The target is a bacteriocin immunity protein from Streptococcus, possibly one domain of it: MTEKEFTEELVDIILSDISMEERNIIIEAKNNIENNEFFYKIIFNLKLRLGFLGIKGKLSPVTSEFYAKLLHDFPGREWGVPIRKLPKDNK

The starting binder is an antibody Fv: VH: QVQLVESGGVVVQPGGSLRLSCAASGFTFSSYAMHWVRQAPGKGLEWVSLINDGGSITHYSDSVKGRFTISRDNSKNSLYLQMNSLRTEDTALYYCAKEQGLYSSEEDEGAWGQGTLVTVSS VL: QSVLTQPPSASGTPGQRVTISCSGSSANIGIYNVNWYQHLPGTAPKLLIYSDNNRASGVPDRFSGSKSGTSASLAISGLQSEDEADYYCAADDLNPRIVFGGGTKLTVL

Modelled complex:
């Protein structure tokens, strides 16, 4: 997955029906890409920030699917807590 | 009605152990993360611990890490806090709290119990 | 020391508007939702405001919440004697935990 493809996915999520809390996290990740932050830091922060919402069952379906892809495509951790269970789908 | 009822708070000596319970009703307990929050006499609220809906992931405040263990039994709609190596600064009213859900239904609203008093004193 | 900063006390007379501030950082309020709780000692804390500005069930519309940057605010208009209570803000933190303000004791004069 290229950085361009990843950025396009972030934009799609930002425009989706998600909470403001989720949207702010994704917007921050996009801003950090645009400011040339190291990609591994962007991924680490996404996994950490979305993971805590996931533990609490606060990921919408779109964000939950994206989070699962992050865990699959970028296994391993720098300073993050491993998230073993995704939140349940509701409705 | 969402209802959370804590029990097990007693007077205990420093270094002792105690297990708190919280009985939940009026919502699908297994669908929500749960918390313990405490309030020491004359102090504000302090978050103690959380556990995810399935019970597989736990987090603790630094003040209790290594001494307290949060757990749940979804078949009994019950939340627990095992407290070991108790200190006088653990004296507090301990609240069980339900996490806010993703949606705006009444069941999804966060809720608290009335608390159970733990006194750690010689 | 609480992670979120609230004034320790606030006061007003019946009918007035009172505002309680909650100051945090980019690690908590800047990213995550703010909740407000009303606490009458001897009772369960009560959720007033969730997700920055949504009133919980049964909360009068004279209670309102707002957030700007890393600070949040609870406003109580048309102050009534039963509003005398302790008020706490809370938010998630990026260092995975929940953080509370130190609480504000509201007195209705």
């Amino acid at each position: 997955m290229t950085e361009k493809e990843f950025t396009e996915e972030l934009v799609d999520i930002i425009l989706s029906d998600i909470s403001m809390e989720e949207r702010n996290i994704i917007i921050e990740a996009k801003n950090n890409i645009e400011n040339n932050e190291f990609f591994y830091k962007i991924i680490f922060n996404l996994k950490l920030r979305l993971g805590f919402l996931g533990i609490k069952g606060k990921l919408s379906p779109v964000t939950s699917e994206f989070y699962a892809k992050l865990l699959h495509d970028f296994p391993g951790r720098e300073w993050g807590v491993p998230i073993r269970k995704l939140p349940k789908d509701n409705k | 009605q969402v209802q959370l009822v804590e029990s097990g708070g007693v007077v205990v000596q420093p270094g002792g152990s105690l297990r708190l319970s919280c009985a939940a009703s009026g919502f699908t307990f297994s669908s929500y993360a749960m918390h313990w929050v405490r309030q020491a006499p004359g102090k504000g609220l302090e978050w103690v611990s959380l556990i995810n809906d399935g019970g597989s992931i736990t987090h603790y405040s630094d003040s209790v890490k290594g001494r307290f263990t949060i757990s749940r039994d979804n078949s009994k709609n019950s939340l627990y806090l095992q407290m070991n190596s108790l200190r006088t600064e653990d004296t507090a009213l301990y609240y069980c709290a339900k996490e806010q859900g993703l949606y705006s239904s009444e069941e999804d609203e966060g809720a608290w119990g009335q608390g159970t008093l733990v006194t750690v004193s010689s | 020391q609480s992670v979120l900063t609230q004034p320790p006390s606030a006061s007003g007379t019946p009918g007035q508007r009172v505002t309680i501030s909650c100051s945090g950082s980019s690690a908590n309020i800047g990213i995550y939702n703010v909740n407000w709780y009303q606490h009458l000692p001897g009772t369960a804390p009560k959720l007033l405001i969730y997700s920055d500005n949504n009133r919980a069930s049964g909360v009068p519309d004279r209670f309102s919440g707002s957030k700007s940057g890393t600070s949040a605010s609870l406003a109580i208009s048309g102050l009534q004697s039963e509003d005398e209570a302790d008020y706490y803000c809370a938010a998630d933190d990026l260092n995975p935990r929940i953080v509370f303000g130190g609480g504000t004791k509201l007195t209705v004069l």

Binder residues carry H: for the heavy chain or L: for the light, numbered sequentially along each chain rather than by an antibody scheme. Target residues have no prefix.

The site is mostly helical. Its hydrophobic Phe52 and Ile55 meet CDR-H2, with CDR-L3 also covering Phe52. Beside them, Lys56 and Lys58 pair with acidic binder side chains, while CDR-L1 reaches Glu21 and Ile25. Nothing here is measured in a lab: the structures are predicted, and each effect is judged by how the model scores the interface. Each step modifies the parent sequence, the best design so far.

Step 1. H:Ile57 rests against Ile55, and L:Arg97 only grazes Phe52. What do H:I57L and L:R97Q do together?

Result: Predicted affinity is higher, and both substitutions enter the parent sequence. The new residues keep the same partners, but H:Leu50 now reaches Ile55 and Lys56, and L:Ile31 gains a backbone hydrogen bond to Asn24. Leucine's different branching may let CDR-H2 settle more closely, though this step cannot separate the two changes.

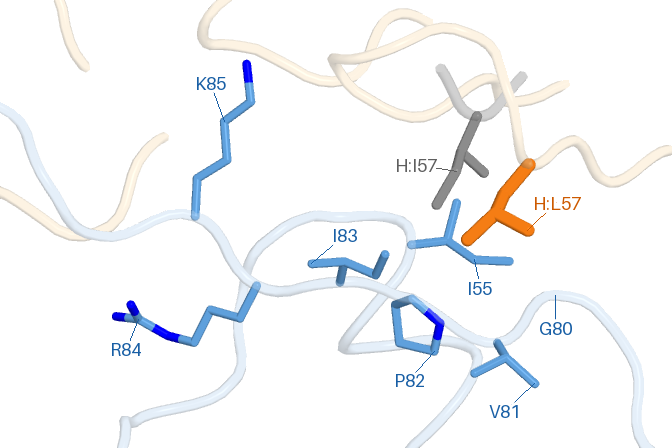
H:I57L near Ile55 and the Gly80 to Lys85 stretch, with the old side chain gray, the new one orange and target residues blue. Throughout, dashed lines are the polar contacts of just the one model drawn; the description keeps to bonds found in a majority of the models.

Step 2. H:Glu99 forms salt bridges with Lys56 and Lys58, while L:Gly30 lightly brushes Asn24. How does H:E99D with L:G30N fare?

Result: The variant is predicted to bind worse and is dropped. H:Asp99 hardly reaches either lysine, and L:Asn30 remains marginal at Asn24. Aspartate keeps the charge but is one carbon shorter, probably too short for these salt bridges.

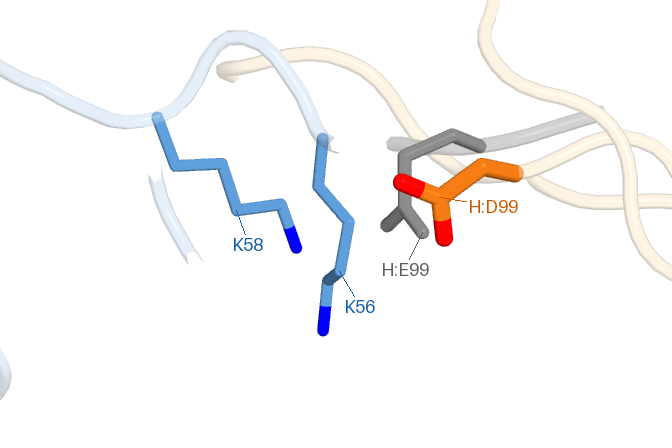
H:E99D beside Lys56 and Lys58.

Step 3. H:Leu50 lies against Phe52, Ile55 and Lys56, whereas H:Asp53 has no stable target partner. What follows from H:L50M and H:D53I?

Result: By the score, this pair is far inferior. The model cannot place the binder reliably, so contacts offer no explanation. A longer, flexible methionine might fit poorly, or isoleucine might disturb CDR-H2.

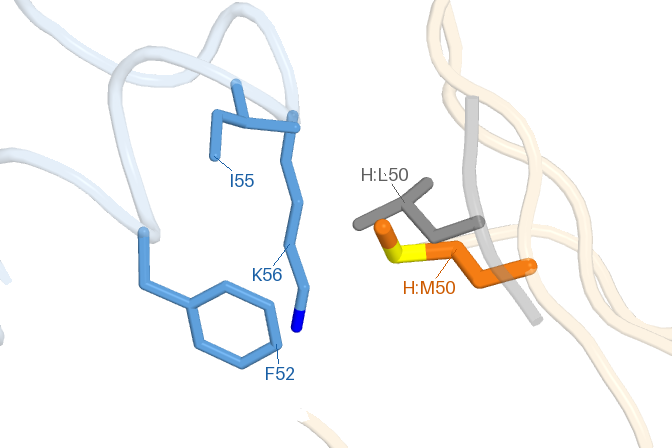
H:L50M among Phe52, Ile55 and Lys56.

Step 4. H:Leu102 touches Lys58, and L:Leu94 leans on Arg49. What happens when H:L102R and L:L94E make both positions charged?

Result: The design is predicted to bind better and becomes the parent sequence. H:Arg102 extends along Lys58, Leu59 and Ser60, and L:Glu94 adds a salt bridge to its contact with Arg49, although H:Glu99 loses its bridge to Lys56. Either the longer reach or the new charge pairing could account for the gain.

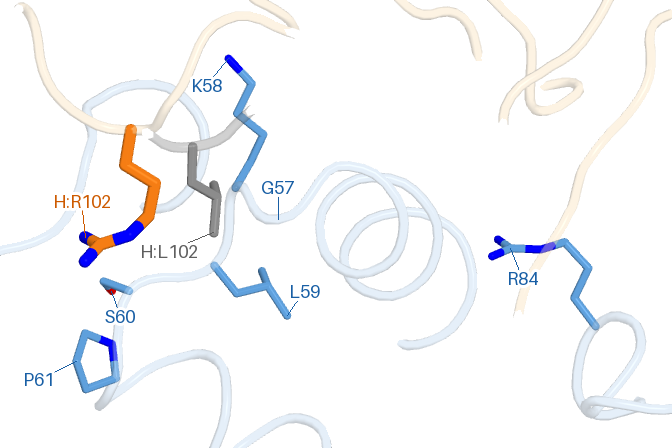
H:L102R alongside Lys58, Leu59 and Ser60.

Step 5. L:Tyr32 sits against Glu21 and Ile25, while H:Ser56 makes no lasting target contact. What is the effect of H:S56R with L:Y32E?

Result: Predicted affinity is much lower, and no dependable binding arrangement emerges. Trading an aromatic ring for a negative charge near Glu21 plausibly causes repulsion, but the arginine may contribute too.

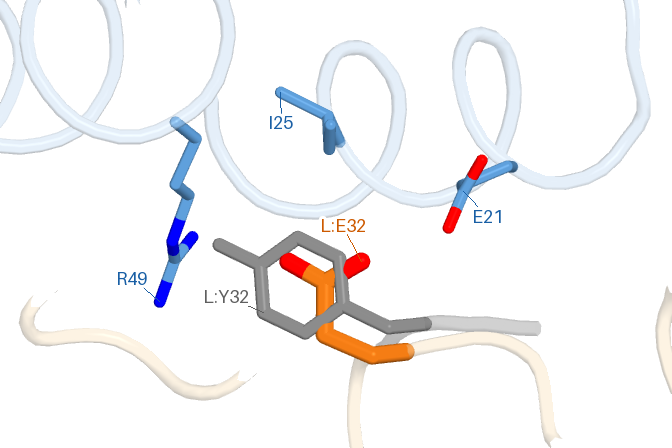
L:Y32E near Glu21, Ile25 and Arg49, with the variant laid onto the parent's pose.

Step 6. H:Leu50 contacts Phe52, Ile55 and Lys56, and H:Gly101 just skims Lys58. How do H:L50D and H:G101T perform?

Result: The variant is predicted to bind far worse, and its position on the target is uncertain. Burying aspartate against hydrophobic residues is probably costly even with a lysine nearby. Threonine may also restrict a loop shape that glycine allows.

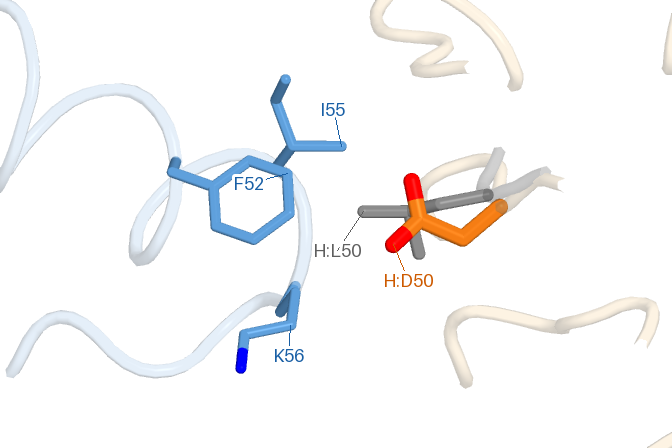
H:L50D by Phe52, Ile55 and Lys56, with the variant superimposed on the parent's pose.

Step 7. L:Y32F removes only the hydroxyl from the tyrosine that meets Glu21 and Ile25. How does it compare?

Result: It is far inferior by the score, so tyrosine stays. L:Phe32 lies against Arg49 instead, and H:Glu99 regains its salt bridge to Lys56 without rescuing the design. The hydroxyl seems to help hold the ring at this partly polar edge of the site, though no specific hydrogen bond accounts for that.

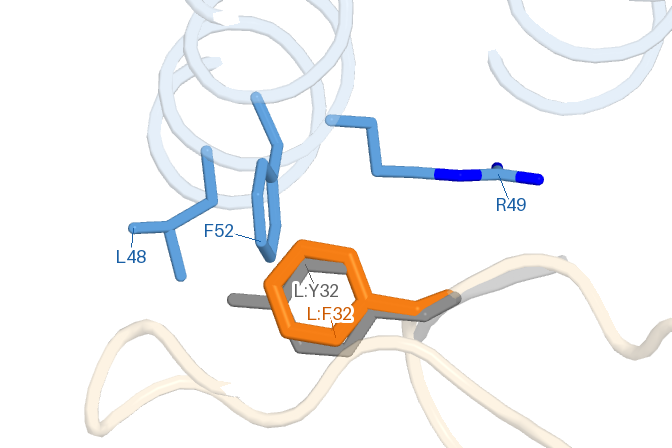
L:Y32F near Leu48, Arg49 and Phe52, with the parent laid onto the variant's pose.

Step 8. H:Leu57 touches Ile55, and L:Tyr32 touches Glu21 and Ile25. Where do H:L57F and L:Y32L lead?

Result: Predicted affinity is lower, and neither is kept. The binder shifts: H:Phe57 still meets Ile55, but L:Leu32 moves to Leu48, Arg49 and Phe52, with L:Ile31 following. H:Leu50 loses Phe52 and Lys56, and H:Asn52 loses Ile55. As in step 7, a purely hydrophobic residue at L:32 appears to prefer another patch, although the bulkier H:Phe57 could also drive the shift.

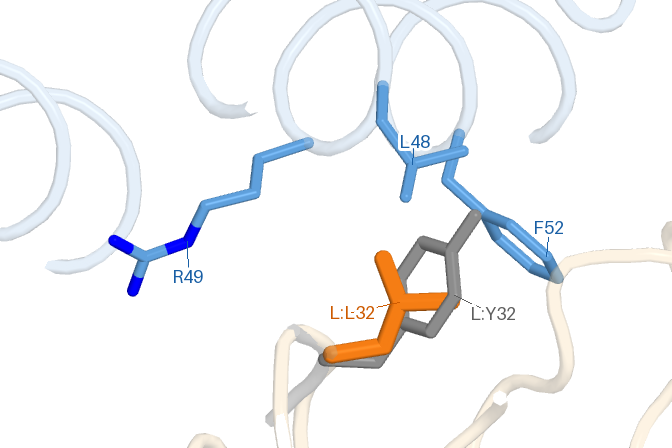
L:Y32L by Leu48, Arg49 and Phe52, with the parent superimposed on the variant's pose.

Step 9. L:Asn54, in CDR-L2, has no consistent contact with the target. What does L:N54Y do?

Result: This design is predicted to bind much worse and is set aside. L:Tyr54 meets Met20 and hydrogen bonds to Asn24, but the binder shifts, bringing CDR-L1 to Leu48 and Arg49. H:Leu50 again loses Phe52 and Lys56, and H:Asn52 loses Ile55. The gains at the rim apparently cannot repay the losses at the center.

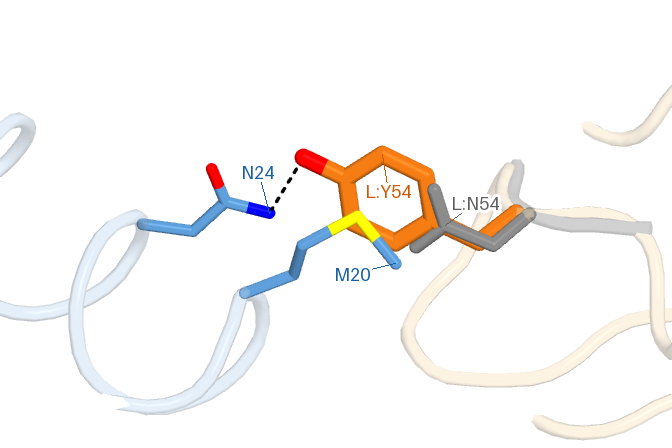
L:N54Y beside Met20 and Asn24, with the parent laid onto the variant's pose.

Step 10. L:Ile98, in CDR-L3, presses against Phe52. How does its isomer fare in L:I98L?

Result: Predicted affinity is about the same, and the parent sequence keeps isoleucine. L:Leu98 only brushes Phe52, which suggests that close packing from this position is not essential.

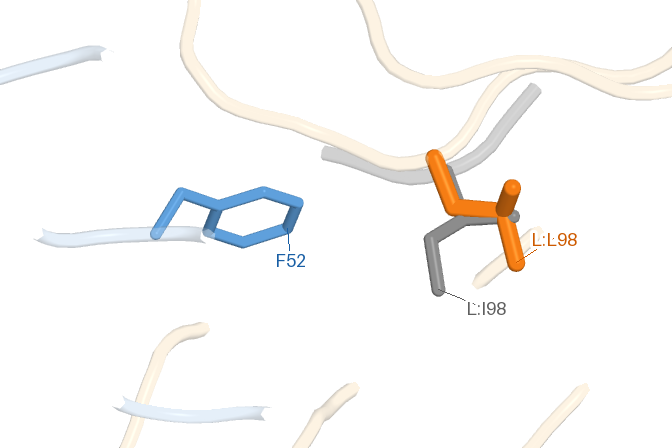
L:I98L next to Phe52.

Step 11. H:Leu50 meets Phe52, Ile55 and Lys56, and H:Asn52 also borders Ile55. What comes of introducing rings with H:L50H and H:N52W?

Result: The pair is greatly inferior by the score, and the model finds no trustworthy placement. Tryptophan may crowd Ile55, and polar histidine may suit the hydrophobic patch poorly, but their effects cannot be separated.

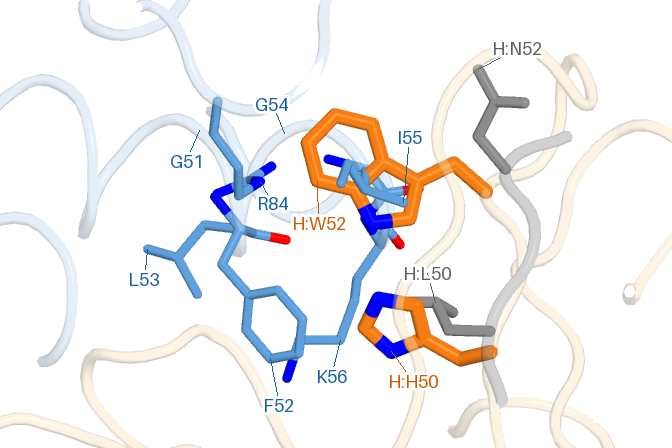
H:L50H and H:N52W around Phe52, Ile55 and Lys56, with the variant laid onto the parent's pose.

Step 12. H:Leu57 rests on Ile55. What happens when H:L57I alone restores the starting residue?

Result: Predicted affinity is far lower, so leucine stays. H:Ile57 still touches Ile55, but H:Leu50 loses that residue, H:His59 loses Phe52, and H:Gln100 loses its backbone hydrogen bond to Lys58. Branching next to the backbone at H:57 seems to unsettle the surrounding fit, which supports a role for leucine in step 1.

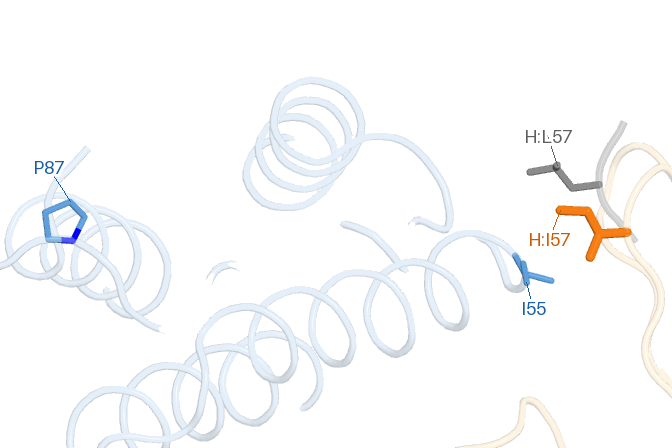
H:L57I near Ile55 and Pro87.

Step 13. H:L50I makes the same exchange at the leucine facing Phe52, Ile55 and Lys56. How does it turn out here?

Result: The variant is superior by the score and becomes the parent sequence. H:Ile50 holds Ile55 and Lys56 but gives up Phe52, which framework residue H:Trp47 now contacts. H:Arg102 no longer lies against Lys58. Isoleucine probably preserves the hydrophobic fit while leaving room for the two aromatic rings to meet.

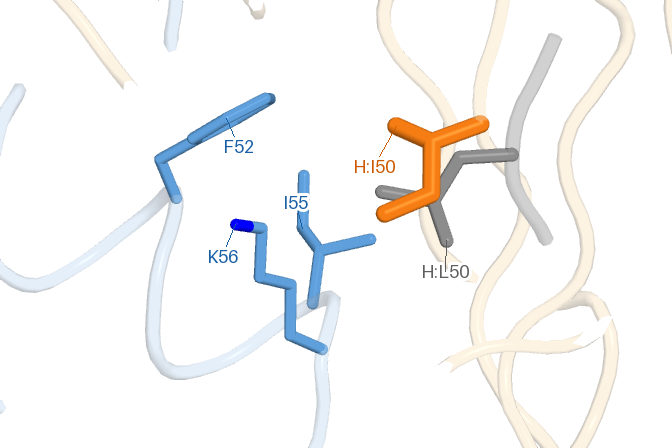
H:L50I among Phe52, Ile55 and Lys56.

Step 14. L:Asn54 still has no regular target partner. What does L:N54Y do in this parent sequence?

Result: Predicted binding is essentially unchanged, and the substitution is not adopted. This time the tyrosine makes no stable contact. The parent differs from that of step 9 only by H:Ile50, so a better seated center may resist being pulled toward Met20 and Asn24.

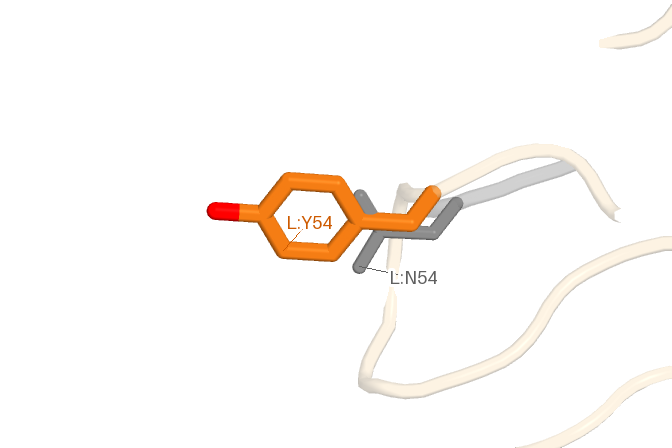
L:N54Y, with no target residue close enough to be drawn.

Step 15. H:Asn52 and H:Leu57 both lie against Ile55. What is the effect of H:N52T with H:L57K?

Result: The design is predicted to bind far worse. H:Thr52 maintains contact with Ile55, but H:Lys57 scarcely reaches it, and H:Trp47 loses Phe52. A charged lysine is probably a poor partner for this hydrophobic spot, though threonine may share the blame.

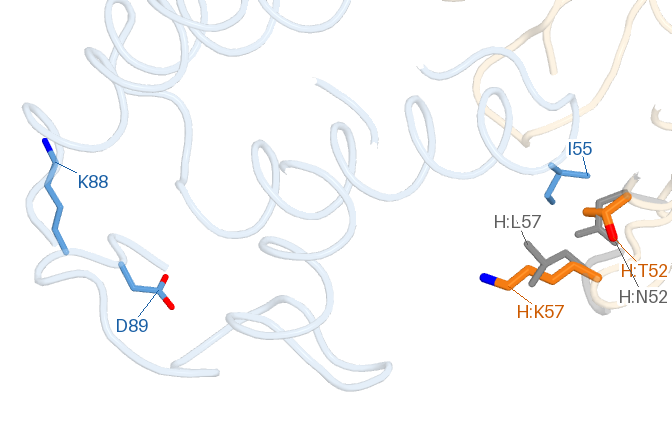
H:N52T and H:L57K near Ile55, Lys88 and Asp89.

The best design comes from step 13 and carries H:L50I, H:I57L, H:L102R, L:L94E and L:R97Q. Its interface is confidently modelled, and its predicted affinity is much higher than at the start: VH: QVQLVESGGVVVQPGGSLRLSCAASGFTFSSYAMHWVRQAPGKGLEWVSIINDGGSLTHYSDSVKGRFTISRDNSKNSLYLQMNSLRTEDTALYYCAKEQGRYSSEEDEGAWGQGTLVTVSS VL: QSVLTQPPSASGTPGQRVTISCSGSSANIGIYNVNWYQHLPGTAPKLLIYSDNNRASGVPDRFSGSKSGTSASLAISGLQSEDEADYYCAADDENPQIVFGGGTKLTVL

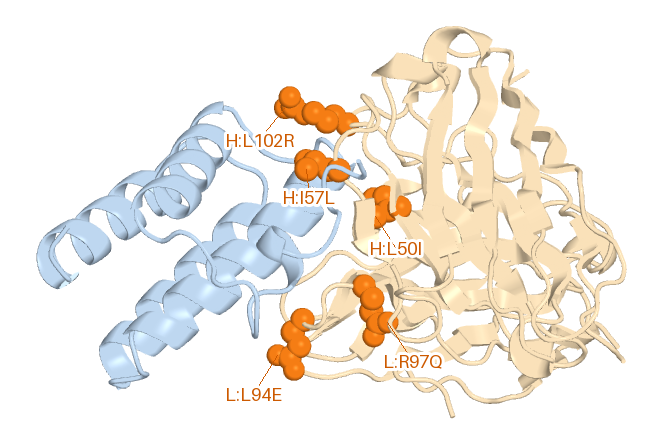
The whole final complex, with the target pale blue, the binder pale orange and side chains that differ from the start as orange spheres.

The predictions favor a closely fitted, largely hydrophobic cover for Phe52 and Ile55. H:Trp47, H:His59, L:Pro96 and L:Ile98 surround Phe52, while H:Ile50, H:Asn52 and H:Leu57 meet Ile55. Shape matters by position: isoleucine is preferred at H:50, leucine at H:57, and either serves at L:98.

Around that center, they favor acidic side chains that reach the lysines, with H:Glu99 pairing with Lys58 and L:Asp92 with Lys56. H:Gln100 and H:Gly101 add backbone hydrogen bonds to Lys58. Arginine at H:102 and glutamate at L:94 are favored as a pair, their separate worth unknown. At the edge formed by Glu21, Asn24 and Ile25, CDR-L1 does best with tyrosine at L:32.

The predictions argue against losing that tyrosine's hydroxyl, or gaining rim contacts at the expense of the center. Less certainly, because the evidence comes from paired substitutions, they also disfavor shortening H:Glu99 and placing charged or bulkier residues against Phe52 and Ile55.